How do you grip a helical surface where small alanines and greasy side chains lie among acids, arginines and histidines? A binder must cover the nonpolar patches while leaving the charged groups either water or a partner. That was the problem posed by a DUF86 domain-containing protein from a Planctomycetaceae bacterium.

Here is the target: MSRKRDTWLSRIKAVEREHAAVRFATNRLLEEAEHDPTVIKINVSLREIRNASGRLEGTYVVRLFAEFESGLRSCWSAVRGADPPSRAVDLVNGTAARHAIPHDYIENVHAVRNSRNDLVHERVEVGEPISIAKARGDVCRFFGFLPPDW

And here is the starting design, a 93-residue minibinder: SQLDLSQEALDLLYEGARRLPGNRKAREAVEAYDEAVARGASRRESNRAFARAVFRKLSRRQQEAFVSYLRQKRAAGTLRPDSVRSYLEGALA

Structure prediction before any mutation:
């Protein structure tokens, strides 16, 4: 009985919640290990844990955008009866055009897409990385323009 | 409304449509333009034929969103044939 739009929105938001849970656990471990390194009971250095912590939000932004893309592709296939575009830029633009999504929402999603691309390609000169909270908000607001079910 | 598009915006829209050779509706719009030129129509008349062929397949809400998209991209200086191609492909699918 769940409508597909709400199911996909829940999946997208769950990525953000998973990040919050892992961030909490990681921060707690780092605080303890700075005072007592022997709390690290596995063969992993404090530096490796710090590196993982520094990359955590970006990793989850990539996952968040992937879930958003999957939702758009599901809708595209159902609404049009055709294969969705392979490129995310075309998928976003074409979805917006089909559902008459206002320009500001398109621009915000493309900013998320560009930040995701920078993370995937590990570019040396990167603009300000997008937070997962902003990424979730921007993709969910865009997604809200889709039909409730497909 | 489509009626607010400048001739410069329509020129870019035409160039964007030409980048969709596999899209039947885009090809038909380009053909409407080219046929008008072959008849000796002015640039303004040819752009009108093209715009009619593009927009008659869109709902009123889609037309308004499209005009707004083109206007905003032009104001930002980011209106390019490739941007228009993506948007047209989605609109005309």
């Amino acid at each position: 009985m769940s409508r597909k739009r709400d199911t996909w929105l829940s999946r997208i938001k769950a990525v953000e919640r998973e990040h919050a849970a892992v961030r909490f656990a990681t921060n707690r471990l780092l605080e303890e290990a700075e005072h007592d390194p022997t709390v690290i009971k596995i063969n992993v250095s404090l530096r490796e844990i710090r590196n993982a912590s520094g990359r955590l939000e970006g990793t989850y932004v990539v996952r968040l955008f992937a879930e958003f893309e999957s939702g758009l592709r599901s809708c595209w296939s159902a609404v049009r009866g055709a294969d969705p575009p392979s490129r995310a830029v075309d998928l976003v633009n074409g979805t917006a055009a089909r559902h008459a999504i206002p320009h500001d929402y398109i621009e915000n999603v493309h900013a998320v897409r560009n930040s995701r691309n920078d993370l995937v390609h590990e570019r040396v000169e990167v603009g300000e990385p997008i937070s997962i909270a902003k990424a979730r908000g921007d993709v969910c607001r865009f997604f809200g323009f889709l039909p409730p079910d497909w | 409304s489509q009626l607010d598009l400048s001739q410069e915006a329509l020129d870019l829209l035409y160039e964007g449509a030409r980048r969709l050779p596999g899209n039947r509706k885009a090809r038909e719009a380009v053909e409407a333009y080219d046929e008008a030129v072959a008849r000796g129509a002015s640039r303004r008349e040819s752009n009108r034929a093209f715009a009619r062929a593009v927009f008659r397949k869109l709902s009123r809400r889609q037309q308004e969103a499209f005009v707004s998209y083109l206007r905003q991209k032009r104001a930002a200086g980011t209106l390019r044939p490739d941007s228009v191609r993506s948007y047209l492909e989605g609109a005309l699918a």

Every structure and effect I describe came from a prediction model, and real binding may differ. Each mutant was made from the best design so far, which I'll call the incumbent, and judged against it.

We begin with Y87F, in the binder's fifth helix, where the tyrosine rested on the target's A97. By the model's reckoning, this was a far weaker binder. It could not be placed with confidence. Only a hydroxyl had gone, so that group presumably mattered, though the contacts did not reveal why.

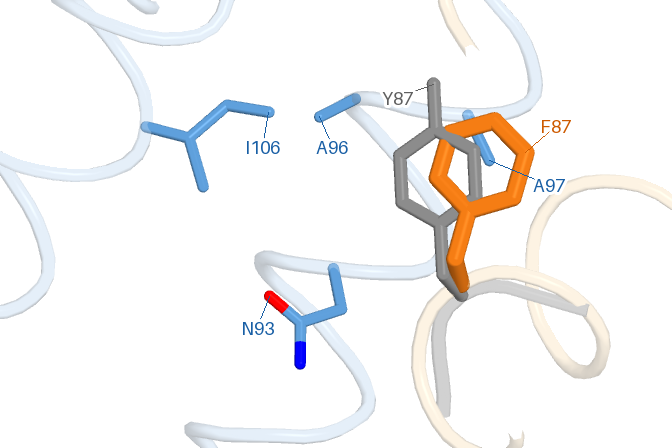
Y87F overlaid on the earlier pose, with the old side chain gray, the new one orange, and target N93, A96, A97 and I106 blue. Throughout, dashed lines are the polar contacts of just the one model drawn; the text counts only contacts that most of the models share.

Next came Q72G and A93E. The glutamine, in the fourth helix, lay against target H103, while the alanine, at the binder's tail, grazed target R80 and R98. The predicted effect on binding was favorable, and the pair became the incumbent. Both new residues only brushed those same neighbors. An acid near arginines may have helped, but the mutations were not separated.

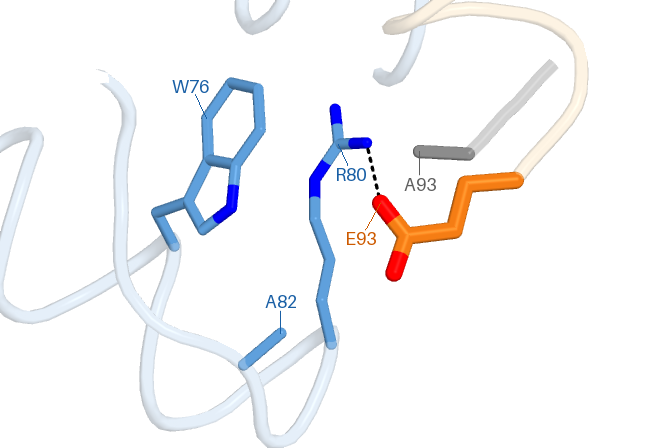
A93E beside target W76, R80 and A82.

Then K73R was combined with Y87F. The lysine, in the fourth helix, formed a salt bridge with target E107, and the tyrosine still sat on target A97. According to the prediction, the binder became far worse at holding the target. No reliable pose emerged, which Y87F alone could plausibly explain.

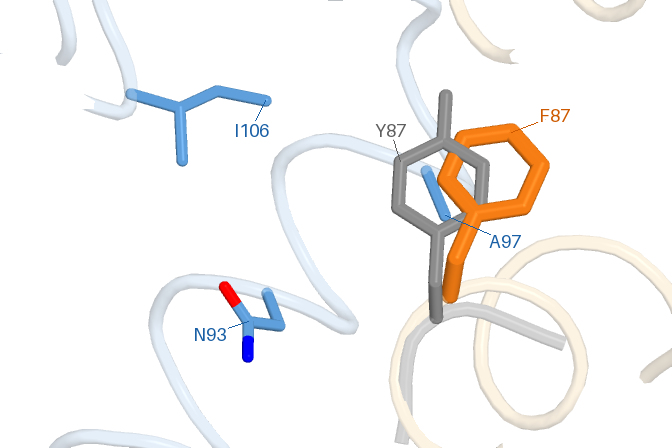
Y87F overlaid on the earlier pose, near target N93, A97 and I106.

A41G and R43V changed a loop and the third helix, at positions with no lasting target contact. In simulations, this mutant bound far less favorably, and its placement was uncertain. The interface offered no explanation; perhaps the binder's own fold suffered, since glycine and valine both suit helices poorly.

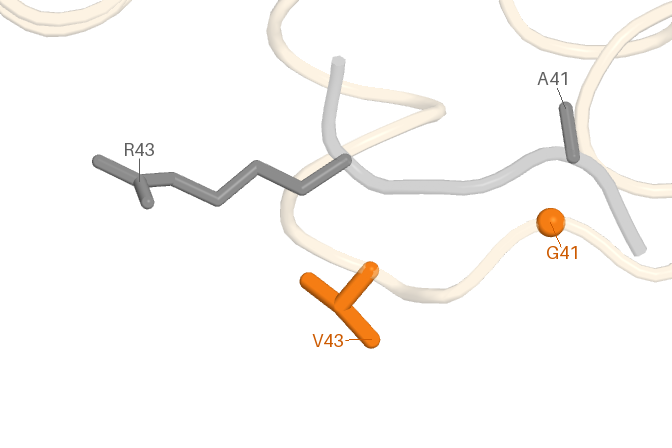
A41G and R43V overlaid on the earlier pose, with no target residue close enough to draw.

Now consider E15R with E89R. The binder's E15, in the first helix, had no steady partner, and its E89, in the fifth, skimmed target R80. The predicted advantage went to the mutant by a wide margin, and both mutations were kept. R15 stayed out of contact, but R89 formed a salt bridge with target D90, while the binder's R85 lost its own. Presenting a base to that aspartate, in place of an acid, was the likelier cause, although R15 may have contributed.

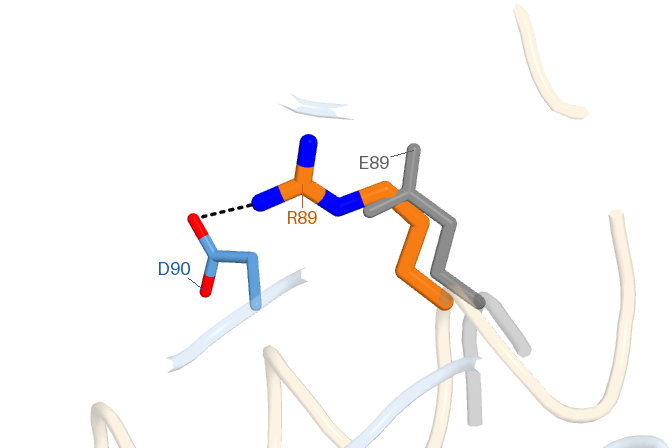
E89R with target D90.

E93N returned to the tail, where the glutamate lightly touched target W76, R80 and R98. Predicted affinity decreased, so E93 stayed. The asparagine actually settled against R80, which suggested that negative charge near those arginines was worth more than closer packing.

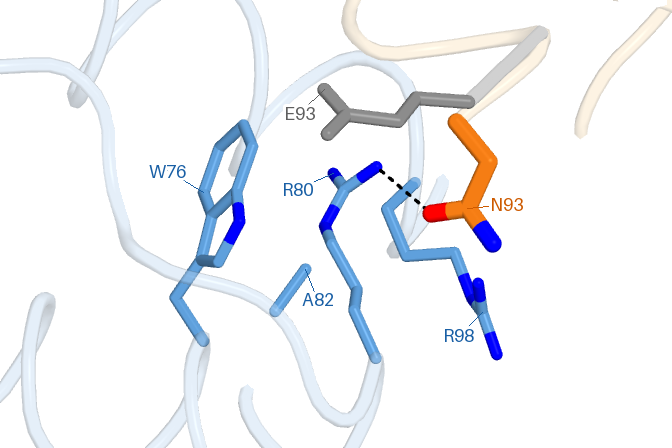
E93N among target W76, R80, A82 and R98.

S83M, in the fifth helix, replaced a serine that scarcely reached target N93. The model judged this a stronger binder, and it took over as incumbent. Methionine packed against target V89 and H110; elsewhere, the binder's R61 gained packing on target A100, and its K73 on target E107. A long, flexible, nonpolar side chain apparently covered surface that serine could not reach.

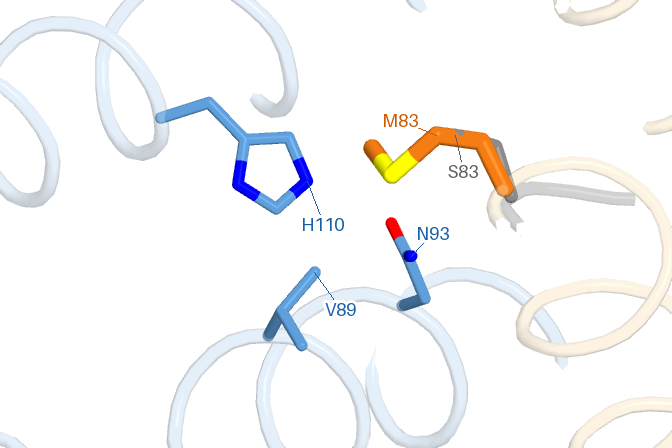
S83M with target V89, N93 and H110.

The next mutant carried R61Q and S86T. The arginine, in the fourth helix, leaned on target A100, and the serine, in the fifth, hydrogen-bonded to target D90 and N93. The computed effect on binding was severely detrimental. The model found no convincing pose. Threonine's extra methyl might have crowded a snug polar site, or glutamine might have covered A100 less well.

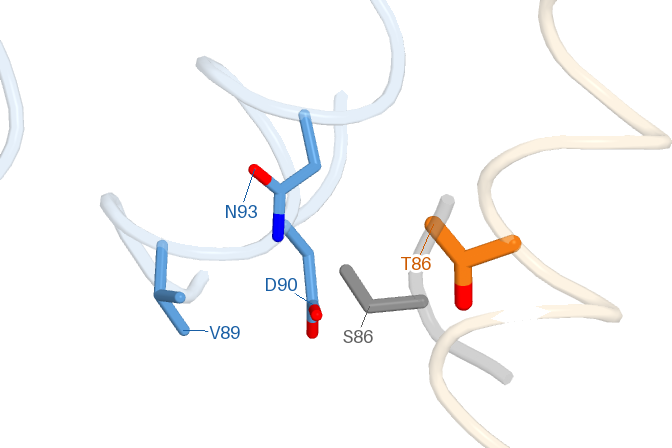
S86T with target V89, D90 and N93.

Q62E came together with M83Q. The binder's Q62, in the fourth helix, hydrogen-bonded to the backbone of target A97, while M83 covered target V89 and H110. The prediction made this mutant much worse at holding the target, and left its pose in doubt. Glutamate cannot donate a hydrogen bond as glutamine can, and a polar amide suits valine poorly, so either could have been responsible.

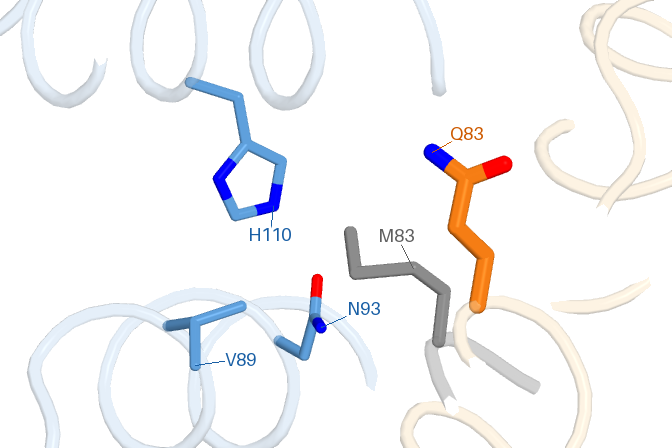
M83Q overlaid on the earlier pose, near target V89, N93 and H110.

M83T and G90E altered that same methionine and a fifth-helix glycine whose backbone hydrogen-bonded to target R80. The simulated complex formed far less favorably. Yet E90 made a salt bridge to R80 and packed on target G94 and A97, and the binder's S68 and K73 gained contacts with target H103. Against that, T83 had no steady partner, and the binder's Y69, K73 and S86 lost contacts with target I106, E107 and D90, respectively. The binder seems to have shifted, perhaps to make room for the glutamate.

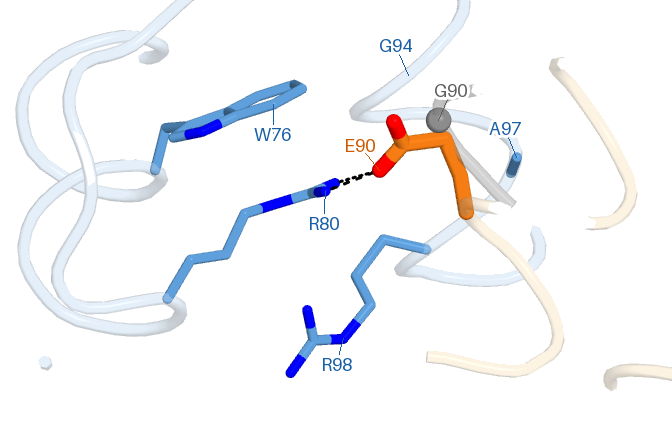
G90E among target W76, R80, G94, A97 and R98.

Y69H and A91S involved a fourth-helix tyrosine lying on target I106 and a fifth-helix alanine just touching target A97. On predicted binding, the incumbent won easily. The mutant could not be docked with any certainty. Both mutations put more polar groups against nonpolar partners, which may have been the cost.

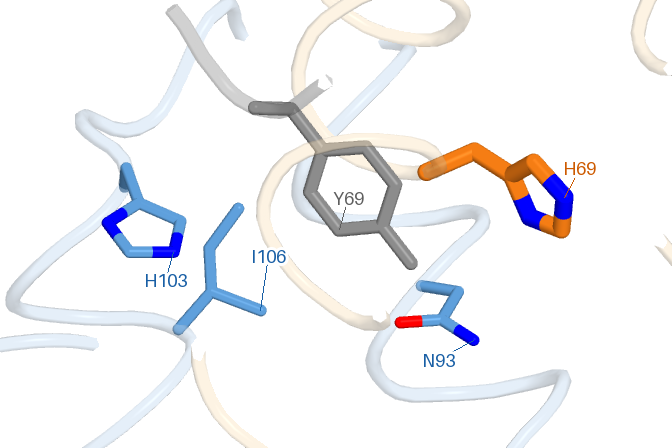
Y69H overlaid on the earlier pose, near target N93, H103 and I106.

R60P and M83Y paired a fourth-helix position that had no stable target contact with the methionine on target V89 and H110. Expected affinity fell sharply. P60 also stayed clear of the target, and Y83 kept V89 but not H110. The binder's K73 lost its packing on target E107, and its Y87 on target A96. A rigid ring may have fitted badly, or proline may have disturbed the helix.

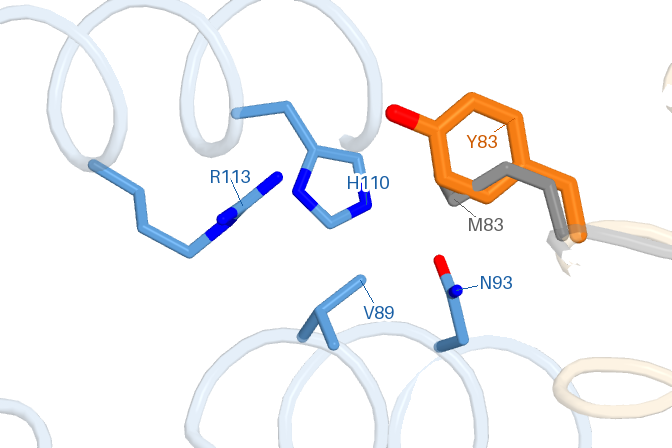
M83Y with target V89, N93, H110 and R113.

Then came Q62R with K73R, replacing the glutamine bonded to the backbone of target A97 and the lysine salt-bridged to target E107. As the model saw it, this was a stronger binder, and it became the incumbent. R62 packed against target R98 despite their like charges, while R73 merely brushed target H103 and H110. Arginines can stack, which might have helped, but the contacts did not really explain the gain. K73R was evidently tolerable here, pointing again to Y87F in their earlier pairing.

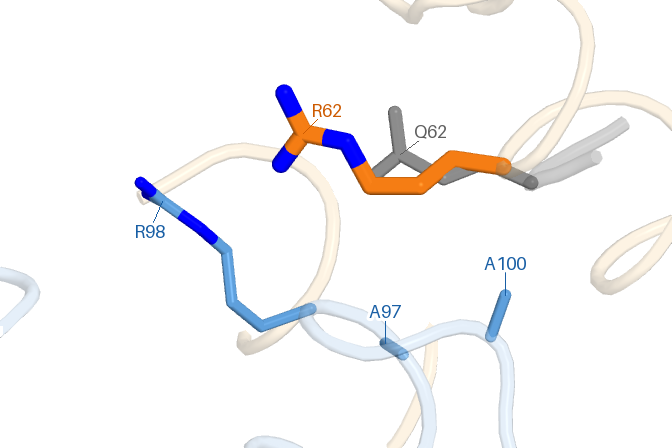
Q62R with target A97, R98 and A100.

V37A and K57F, in the second and third helices, changed residues without any persistent target contact. The predicted effect on binding was about neutral, and the incumbent stayed. Neither new side chain engaged the target, which probably explained the indifference.

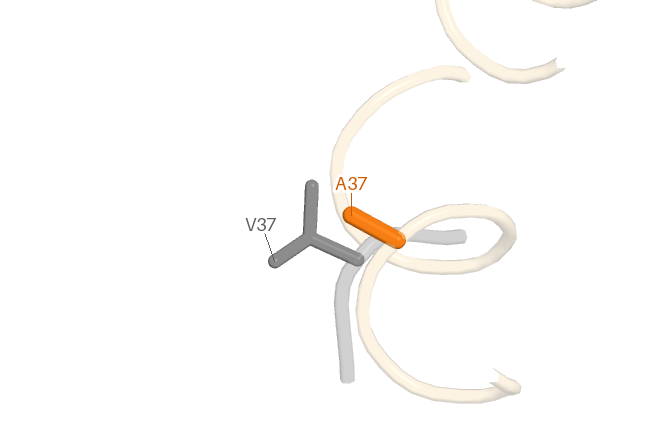
V37A, with no target residue close enough to draw.

A65G and Y87L replaced a fourth-helix alanine resting on target A100 and the tyrosine now covering target A96 and A97. The mutant was predicted to hold the target far less well, with no trustworthy pose. Both mutations trimmed side chains that packed on alanines, and leucine, like phenylalanine, lacked the hydroxyl, but I cannot divide the blame.

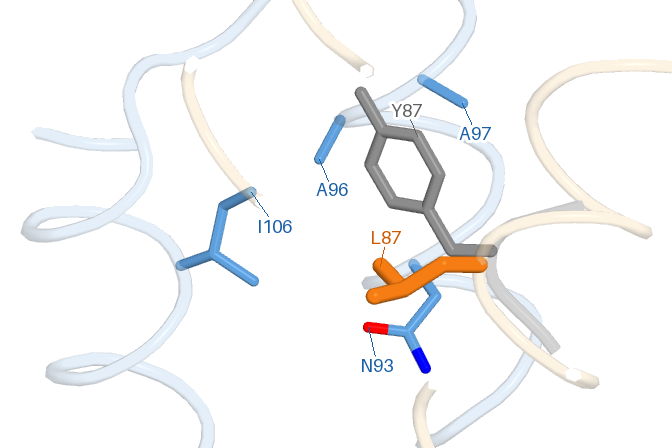
Y87L overlaid on the earlier pose, near target N93, A96, A97 and I106.

R61F and R89L exchanged arginines for hydrophobic residues. The binder's R61 hydrogen-bonded to the backbone of target H99 and packed on A100, while its R89 paired with target D90. In simulation, binding was far less favorable, and the pose was unresolved. Neither replacement could supply those polar bonds, a likely reason for the loss.

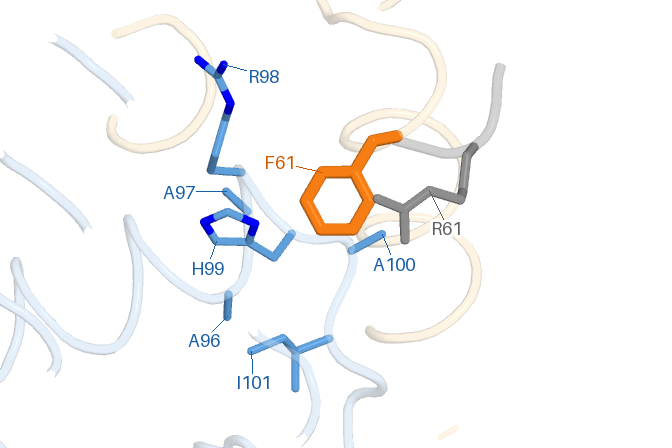
R61F overlaid on the earlier pose, near target A96, A97, R98, H99, A100 and I101.

The best design overall therefore carried E15R, Q62R, Q72G, K73R, S83M, E89R and A93E. It was predicted to bind far better than the start, with a confidently modelled interface.

Here is its sequence: SQLDLSQEALDLLYRGARRLPGNRKAREAVEAYDEAVARGASRRESNRAFARAVFRKLSRRRQEAFVSYLRGRRAAGTLRPDMVRSYLRGALE

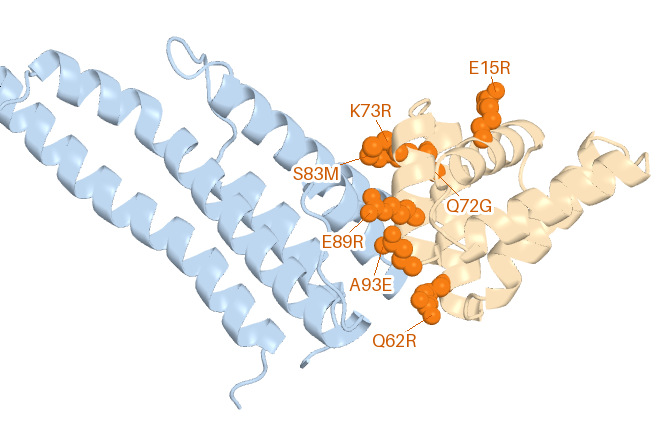
The final complex, with the target pale blue, the binder pale orange, and side chains that differ from the start as orange spheres.

So what does this target want? The predictions favored an interface carried by the binder's fourth and fifth helices. For packing, they favored tyrosine at 87 over target A96 and A97, and flexible methionine at 83 on target V89 and H110. For charge, they favored arginine at 89 facing target D90, and glutamate at 93 near target R80.

Other preferences were less certain, because those positions only changed in pairs. The best design had R61 on target H99 and A100, R62 against target R98, A65 on target A100, Y69 on target I106, a small S86 bonding to target D90 and N93, and G90 offering its backbone to target R80.

The predictions argued most directly against removing the hydroxyl at 87 or the charge at 93. More tentatively, they discouraged polar or aromatic replacements for M83, extra bulk at 86 or 90, hydrophobic substitutes for the arginines at 61 and 89, and mutations that could unsettle the binder's fold, even away from the interface.